Target, a DUF2958 domain-containing protein from Bacteroidota: MKLFTKEIEKKAQAQFPKGNGLESQVVVAKFFNPTGAGTWYLMNQDPEDTDYCWGLCHIFEWEMGSFSKSELENFKGRMGLSIERDLHFQEVSAKELWDSLIKV

Starting nanobody, numbered sequentially like the target: EVQLVESGGGLVQPGGSLRLSCAASGFTFSNNRMSWVRQAPGKGLEWIGRIGNLGFAKYNPSLKSLVTISRDNSKNTLYLQMNSLRAEDTATYYCATETYSSGRGRMTYWGQGTTVTVSS

Structures and outcomes here are computed, not measured: each shift in binding reflects how a structure prediction model rates that variant's interface.

Round 1. What happens when the binder takes N53K+R106Y, in CDR2 and CDR3?

Result: The modelled interaction gets weaker. Binder N53 hydrogen-bonds to target W40 and the S66 backbone, while binder R106 forms salt bridges with target D46 and D49. The variant cannot be placed reliably, but lysine probably fits the first site poorly, and tyrosine lacks the charge for the second.

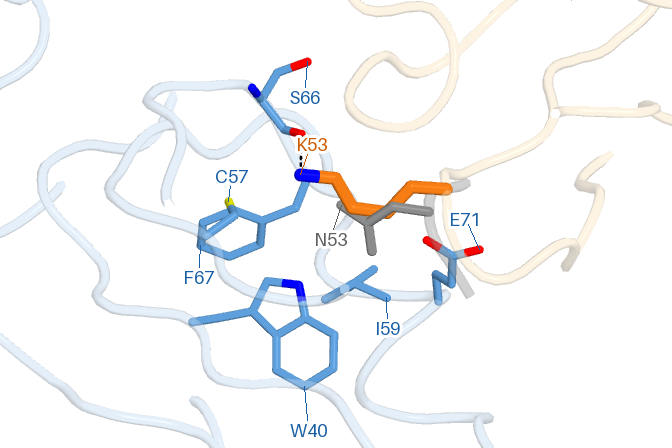
N53K near target W40, S66 and E71, with the old side chain gray, the new one orange and target residues blue. In every panel, a dashed line is a polar contact in that particular model; a bond that most other predictions lack is treated as absent in the text.

Round 2. How does the starting design respond to R50S+L54D, both in CDR2?

Result: The pair is predicted to be damaging. It removes a salt bridge to target D51 and a leucine nestled against target W40 and F75. No dependable pose emerges, though aspartate would plausibly be unwelcome beside those rings and the target's acidic E71.

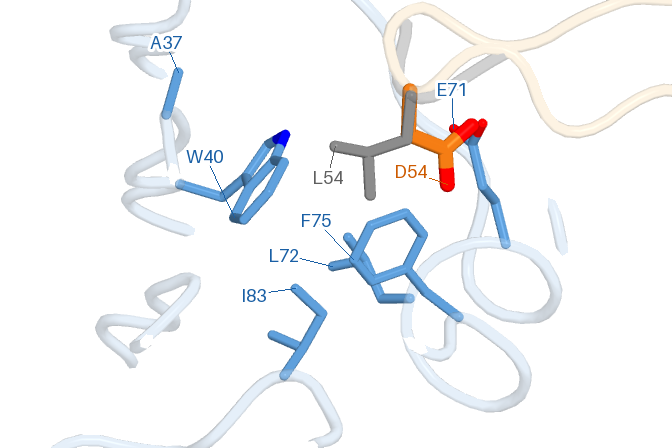
L54D overlaid on the earlier pose, among target W40, E71 and F75.

Round 3. What about R33K+G52N, in CDR1 and CDR2?

Result: This is computed to be unfavorable relative to the start. Binder R33 pairs with target D51 and hydrogen-bonds to target S68, while binder G52 only grazes target E71. Lysine keeps the charge with a different shape, and asparagine may crowd the site, but the variant's placement is uncertain.

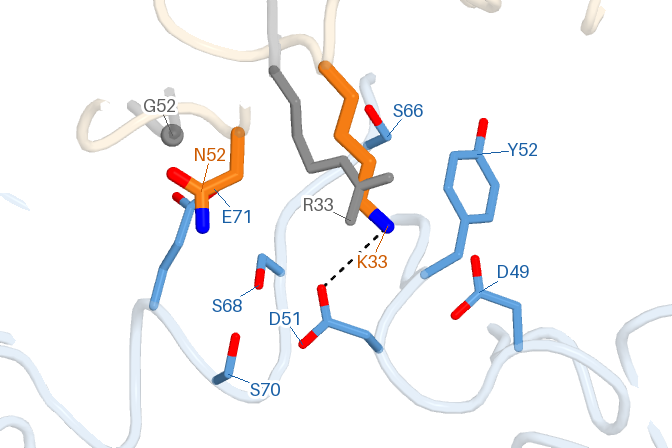
R33K+G52N beside target D51, S68 and E71.

Round 4. How does G52N+F56L, wholly within CDR2, compare with the start?

Result: Predicted binding weakens. Binder F56 rests against target E71 and bonds to it through its backbone, as leucine could in principle. Losing glycine's compactness at 52 may be the cost, though there is no trustworthy pose to confirm it.

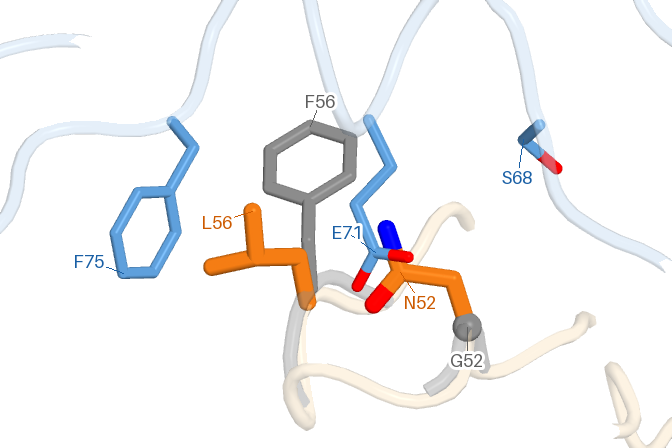
G52N+F56L superimposed on the earlier pose, with target S68, E71 and F75.

Round 5. What follows from N31Y+S102H, in CDR1 and CDR3?

Result: The combination is predicted to be damaging. Binder N31 hydrogen-bonds to the target backbone at C57, E61 and E63, and binder S102 bonds to target N20 and G21. Rings may not fit where these small polar groups sit, but the new geometry is unresolved.

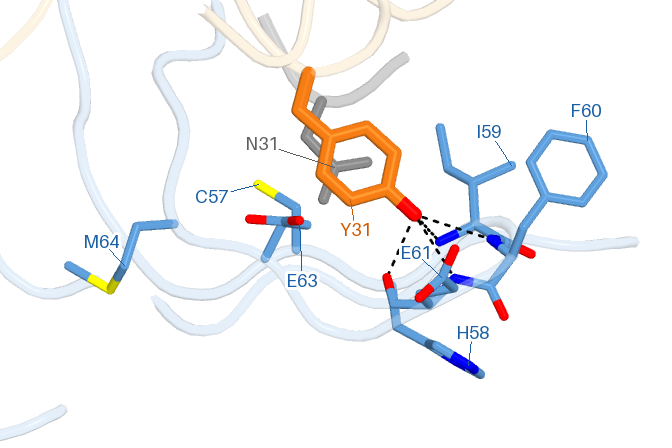
N31Y among target C57, E61 and E63.

Round 6. What does N31H+G52S do to the starting design?

Result: The modelled interaction gets weaker, with no settled pose. Histidine can form hydrogen bonds, but perhaps not with the spacing of the binder's N31 amide. Serine also adds a side chain near target E71, so either change could be responsible.

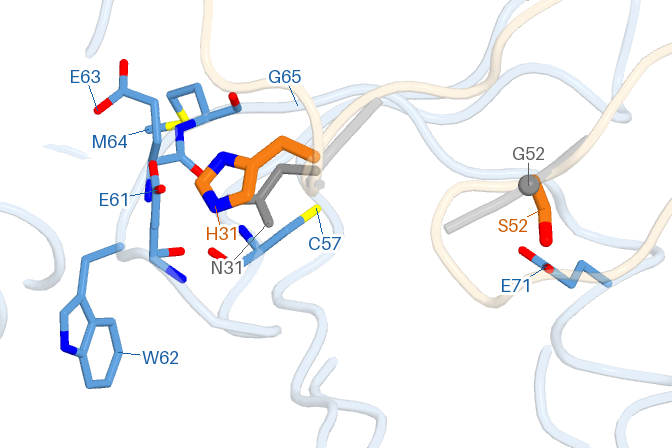
N31H+G52S laid over the earlier pose, near target C57, E63 and E71.

Round 7. How do the CDR1 neighbours S30H+N31F fare?

Result: They are computed to be unfavorable against the start. Binder S30 lies against target F60, and phenylalanine at 31 cannot supply asparagine's side-chain hydrogen bonds. That loss is a likely cause, although the variant has no reliable placement.

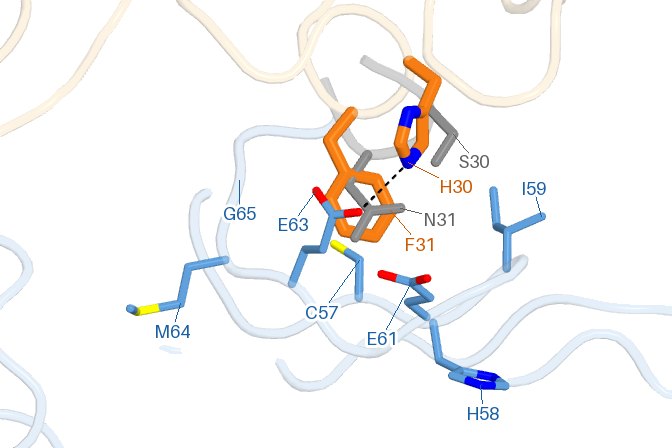
S30H+N31F with target C57, I59, E61 and E63.

Round 8. What is the effect of F56S+T99G, in CDR2 and CDR3?

Result: The modelled interaction gets much stronger, and both changes are carried forward. Binder S56 keeps the backbone bond to target E71 and adds one from its hydroxyl, a natural partner for a carboxylate. Binder T99 only brushes target Y52, whereas G99 bonds to it through its backbone. Elsewhere, binder T28 gains a bond to target E61, and binder S102 loses its backbone bond to target N20. Neither change can be credited alone.

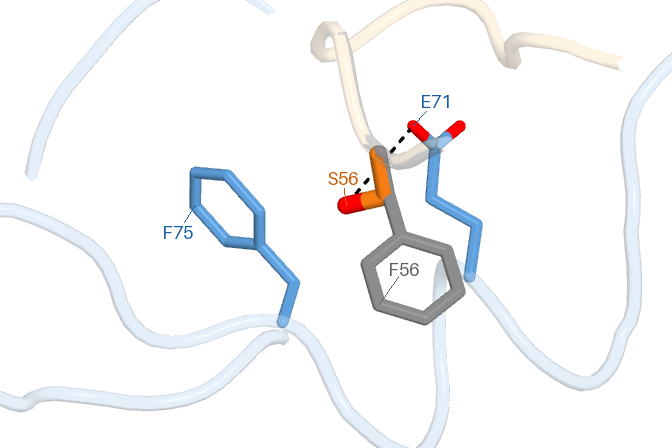
F56S beside target E71 and F75.

Round 9. How does the best design so far take R33K+N53S?

Result: The pair is predicted to be severely damaging. Serine may be too short to reach target W40 and the S66 backbone as binder N53 does, and lysine may not reproduce arginine's bonds to target D51 and S68. Without a credible pose, both ideas stay tentative.

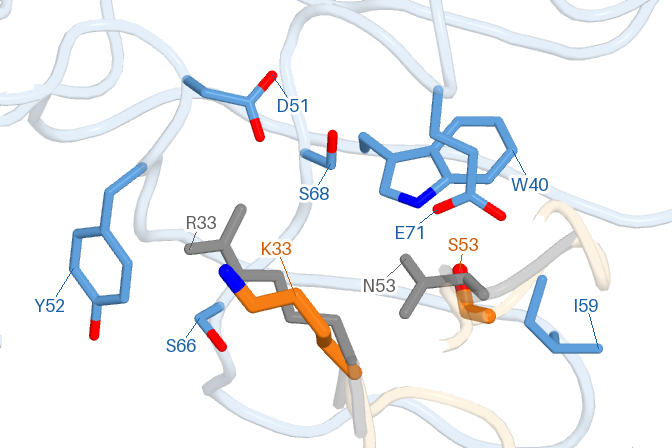
R33K+N53S near target W40, D51, S66 and S68.

Round 10. What comes of N32E+L54F, in CDR1 and CDR2?

Result: Modelled binding becomes far weaker. Binder N32 hydrogen-bonds to target S66, and binder L54 fits against target W40 and F75. Both replacements are larger and may overfill their sites, though the complex is too uncertain to show this.

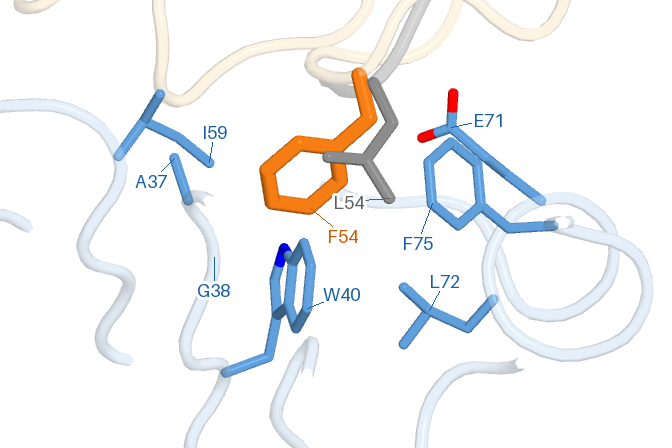
L54F placed on the earlier pose, among target W40, E71 and F75.

Round 11. And N31I+R106W?

Result: This is computed to be highly unfavorable, and no clear pose forms. Isoleucine's side chain cannot bond to the target backbone around E61, and tryptophan cannot form salt bridges with target D46 and D49. Hydrophobic bulk seems a poor exchange for these polar contacts.

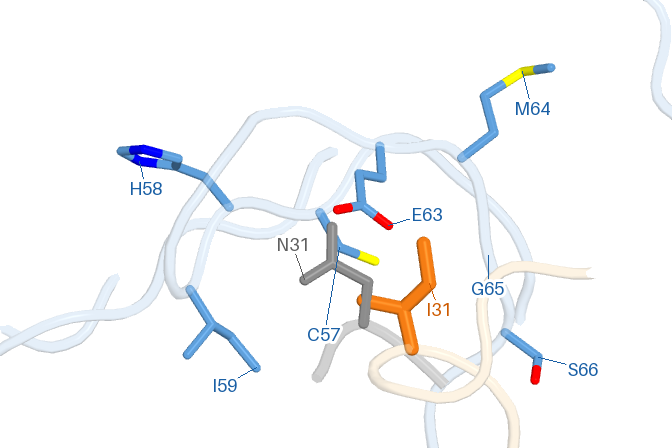
N31I beside target C57, I59 and E63.

Round 12. Where does N31H+G55H, in CDR1 and CDR2, lead?

Result: The modelled interaction gets much weaker. Binder H31 still bonds to the target backbone at C57 and E61 but no longer at E63, and binder T28 loses its hold on target E61. Binder H55 retains glycine's backbone bond to target E71, which suggests the disturbance lies mainly in CDR1.

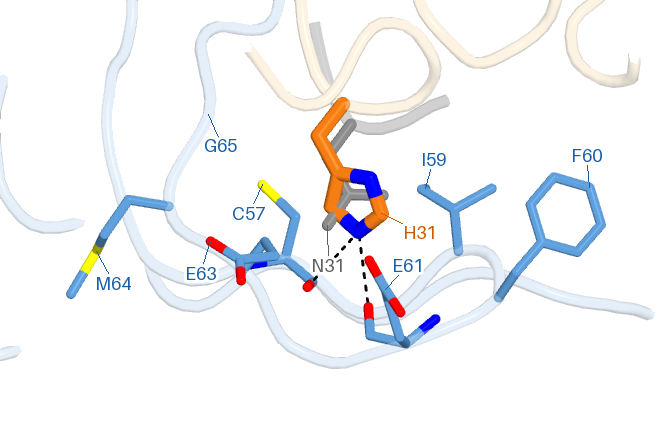
N31H among target C57, I59, E61 and E63.

Round 13. What happens with S30T+R33L in CDR1?

Result: The pair is predicted to be advantageous and joins the best design so far. Binder T30 stays against target F60. Binder L33 gives up the salt bridge to target D51 but lies along target Y52, S66, F67 and S68, keeping a backbone bond to S66. Binder R50 gains a salt bridge to target D49. Nonpolar contact apparently can replace charge at 33, though the two changes are not separated.

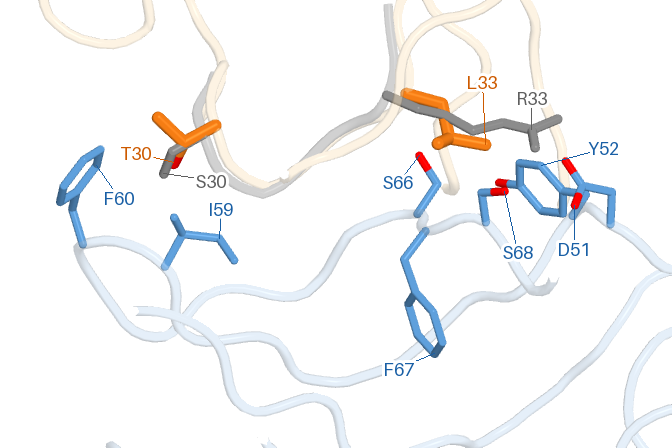
S30T+R33L with target Y52, F60, S66 and F67.

Round 14. How does N31E+Y100W, in CDR1 and CDR3, compare?

Result: It is computed to be strongly unfavorable, and the binder shifts position. Binder E31 bonds to the target backbone at I59, F60 and E61, abandoning the bonds at C57 and E63. Binder W100 touches target W54 and M64 but lacks tyrosine's hydrogen bonds to target F16 and N20. Both loops appear to lose their fit.

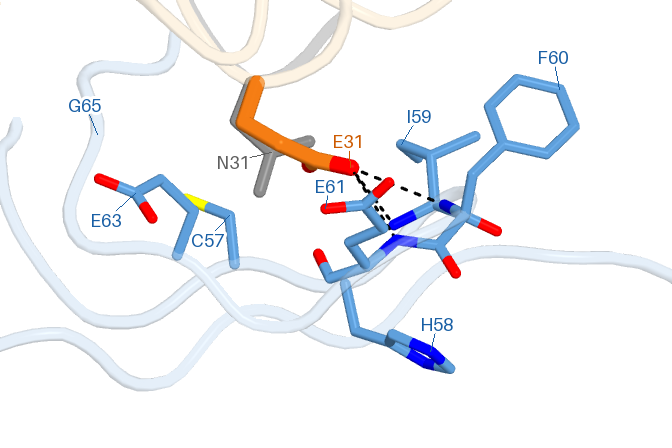
N31E near target I59, F60 and E61.

Round 15. What of N32D+Y100F, which largely preserves side-chain shapes?

Result: Predicted binding falls sharply. Binder F100 still meets target F16 and W54 but has no hydroxyl to bond to the F16 backbone. Binder D32 bonds to the backbone of target S66 instead of its side chain. The missing hydroxyl, or added negative charge facing an acidic surface, may explain the drop.

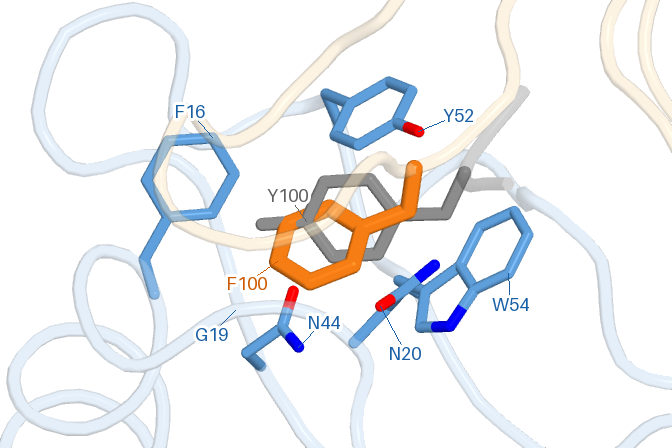
Y100F among target F16, N20 and W54.

Round 16. What does N31F+Y100F bring?

Result: The changes are predicted to be very damaging. Binder F31 touches target I59, E61 and E63 without asparagine's side-chain bonds, binder F100 retains only target W54, and binder T28 parts from target E61. Ring contact alone seems unable to replace the hydrogen bonds.

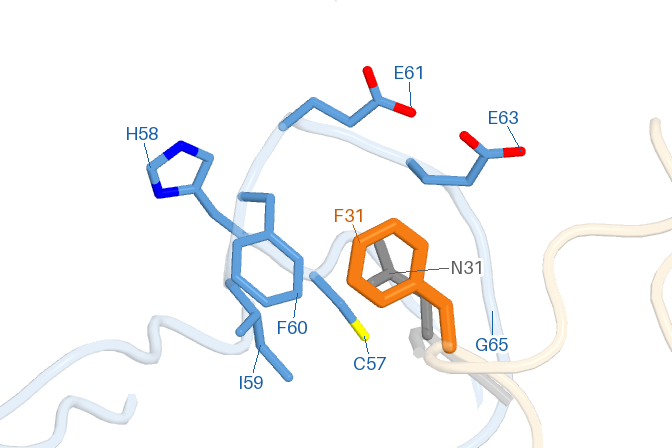
N31F beside target I59, E61 and E63.

Round 17. How does CDR1 respond to N32W+L33F?

Result: The modelled interaction gets far weaker. Binder N32 and L33 both sit against the target strand around S66. Adjacent large rings could push the loop away from it, but no convincing pose is available to check.

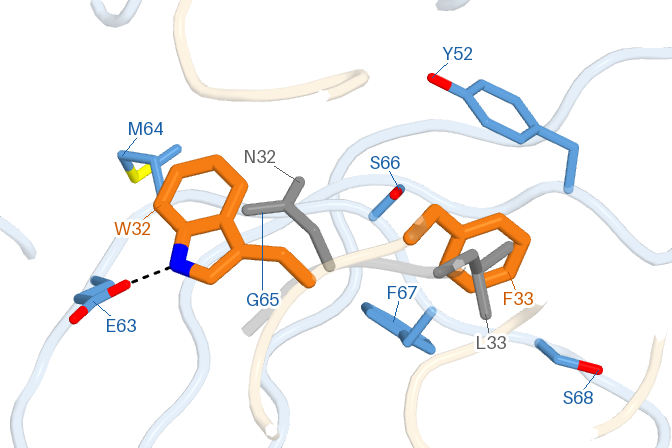
N32W+L33F near target Y52, S66 and F67.

Round 18. What follows from G52F+R104N, in CDR2 and CDR3?

Result: This is computed to be highly unfavorable. Binder F52 reaches target Y52, S66, F67 and S68, the patch used by binder L33. The pose shifts, and despite new contacts elsewhere, binder T28 leaves target E61 and E63. Binder position 104 has no consistent contact before or after, so displacement by the ring is the likelier cause.

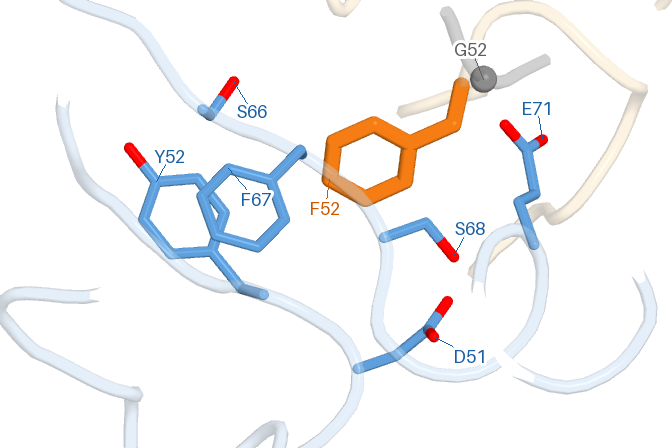
G52F against target Y52, S66, F67 and S68.

Round 19. What happens with G99M+S101H in CDR3?

Result: The modelled interaction gets stronger, and both changes are kept. Binder G99 by now only skims target Y52, whereas M99 lays its flexible, nonpolar chain against target W54. That may outweigh the backbone bonds lost between binder 101 and target N20 and between binder E98 and target S66, though neither change is tested alone.

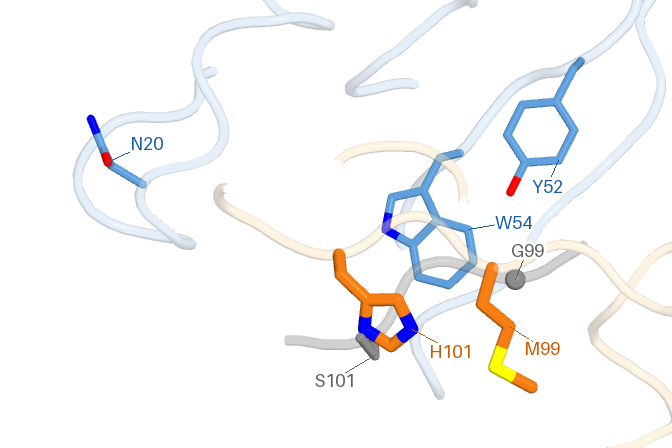
G99M+S101H with target N20, Y52 and W54.

The best design overall carries S30T+R33L+F56S+T99M+S101H and is predicted to bind much more strongly than the start: EVQLVESGGGLVQPGGSLRLSCAASGFTFTNNLMSWVRQAPGKGLEWIGRIGNLGSAKYNPSLKSLVTISRDNSKNTLYLQMNSLRAEDTATYYCATEMYHSGRGRMTYWGQGTTVTVSS

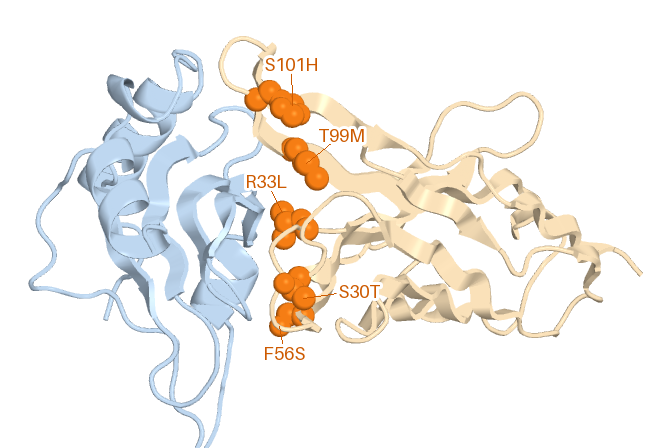
The whole final complex, with the target pale blue, the binder pale orange and side chains that differ from the start as orange spheres.

For this target, the predictions favor precise hydrogen bonds flanked by moderately sized nonpolar side chains. Because changes come in pairs, each preference is an inference. In binder CDR1, they favor N31 for the target backbone at C57, E61 and E63, N32 for target S66, leucine at 33 beside target Y52, and threonines at 28 and 30 near target E61 and F60.

In CDR2, they favor glycine at 52, N53 and L54 against target W40, and small residues at 55 and 56 bonding to target E71. In CDR3, they favor methionine at 99 against target W54 and tyrosine at 100, whose hydroxyl reaches the target's F16 and G19 backbone. Binder R50 and R106 supply positive charge for target D46, D49 and D51.

The predictions argue against replacing binder N31 or Y100, removing those two arginines, introducing acids at 31, 32 or 54, and adding bulk at 32 or 52 through 55.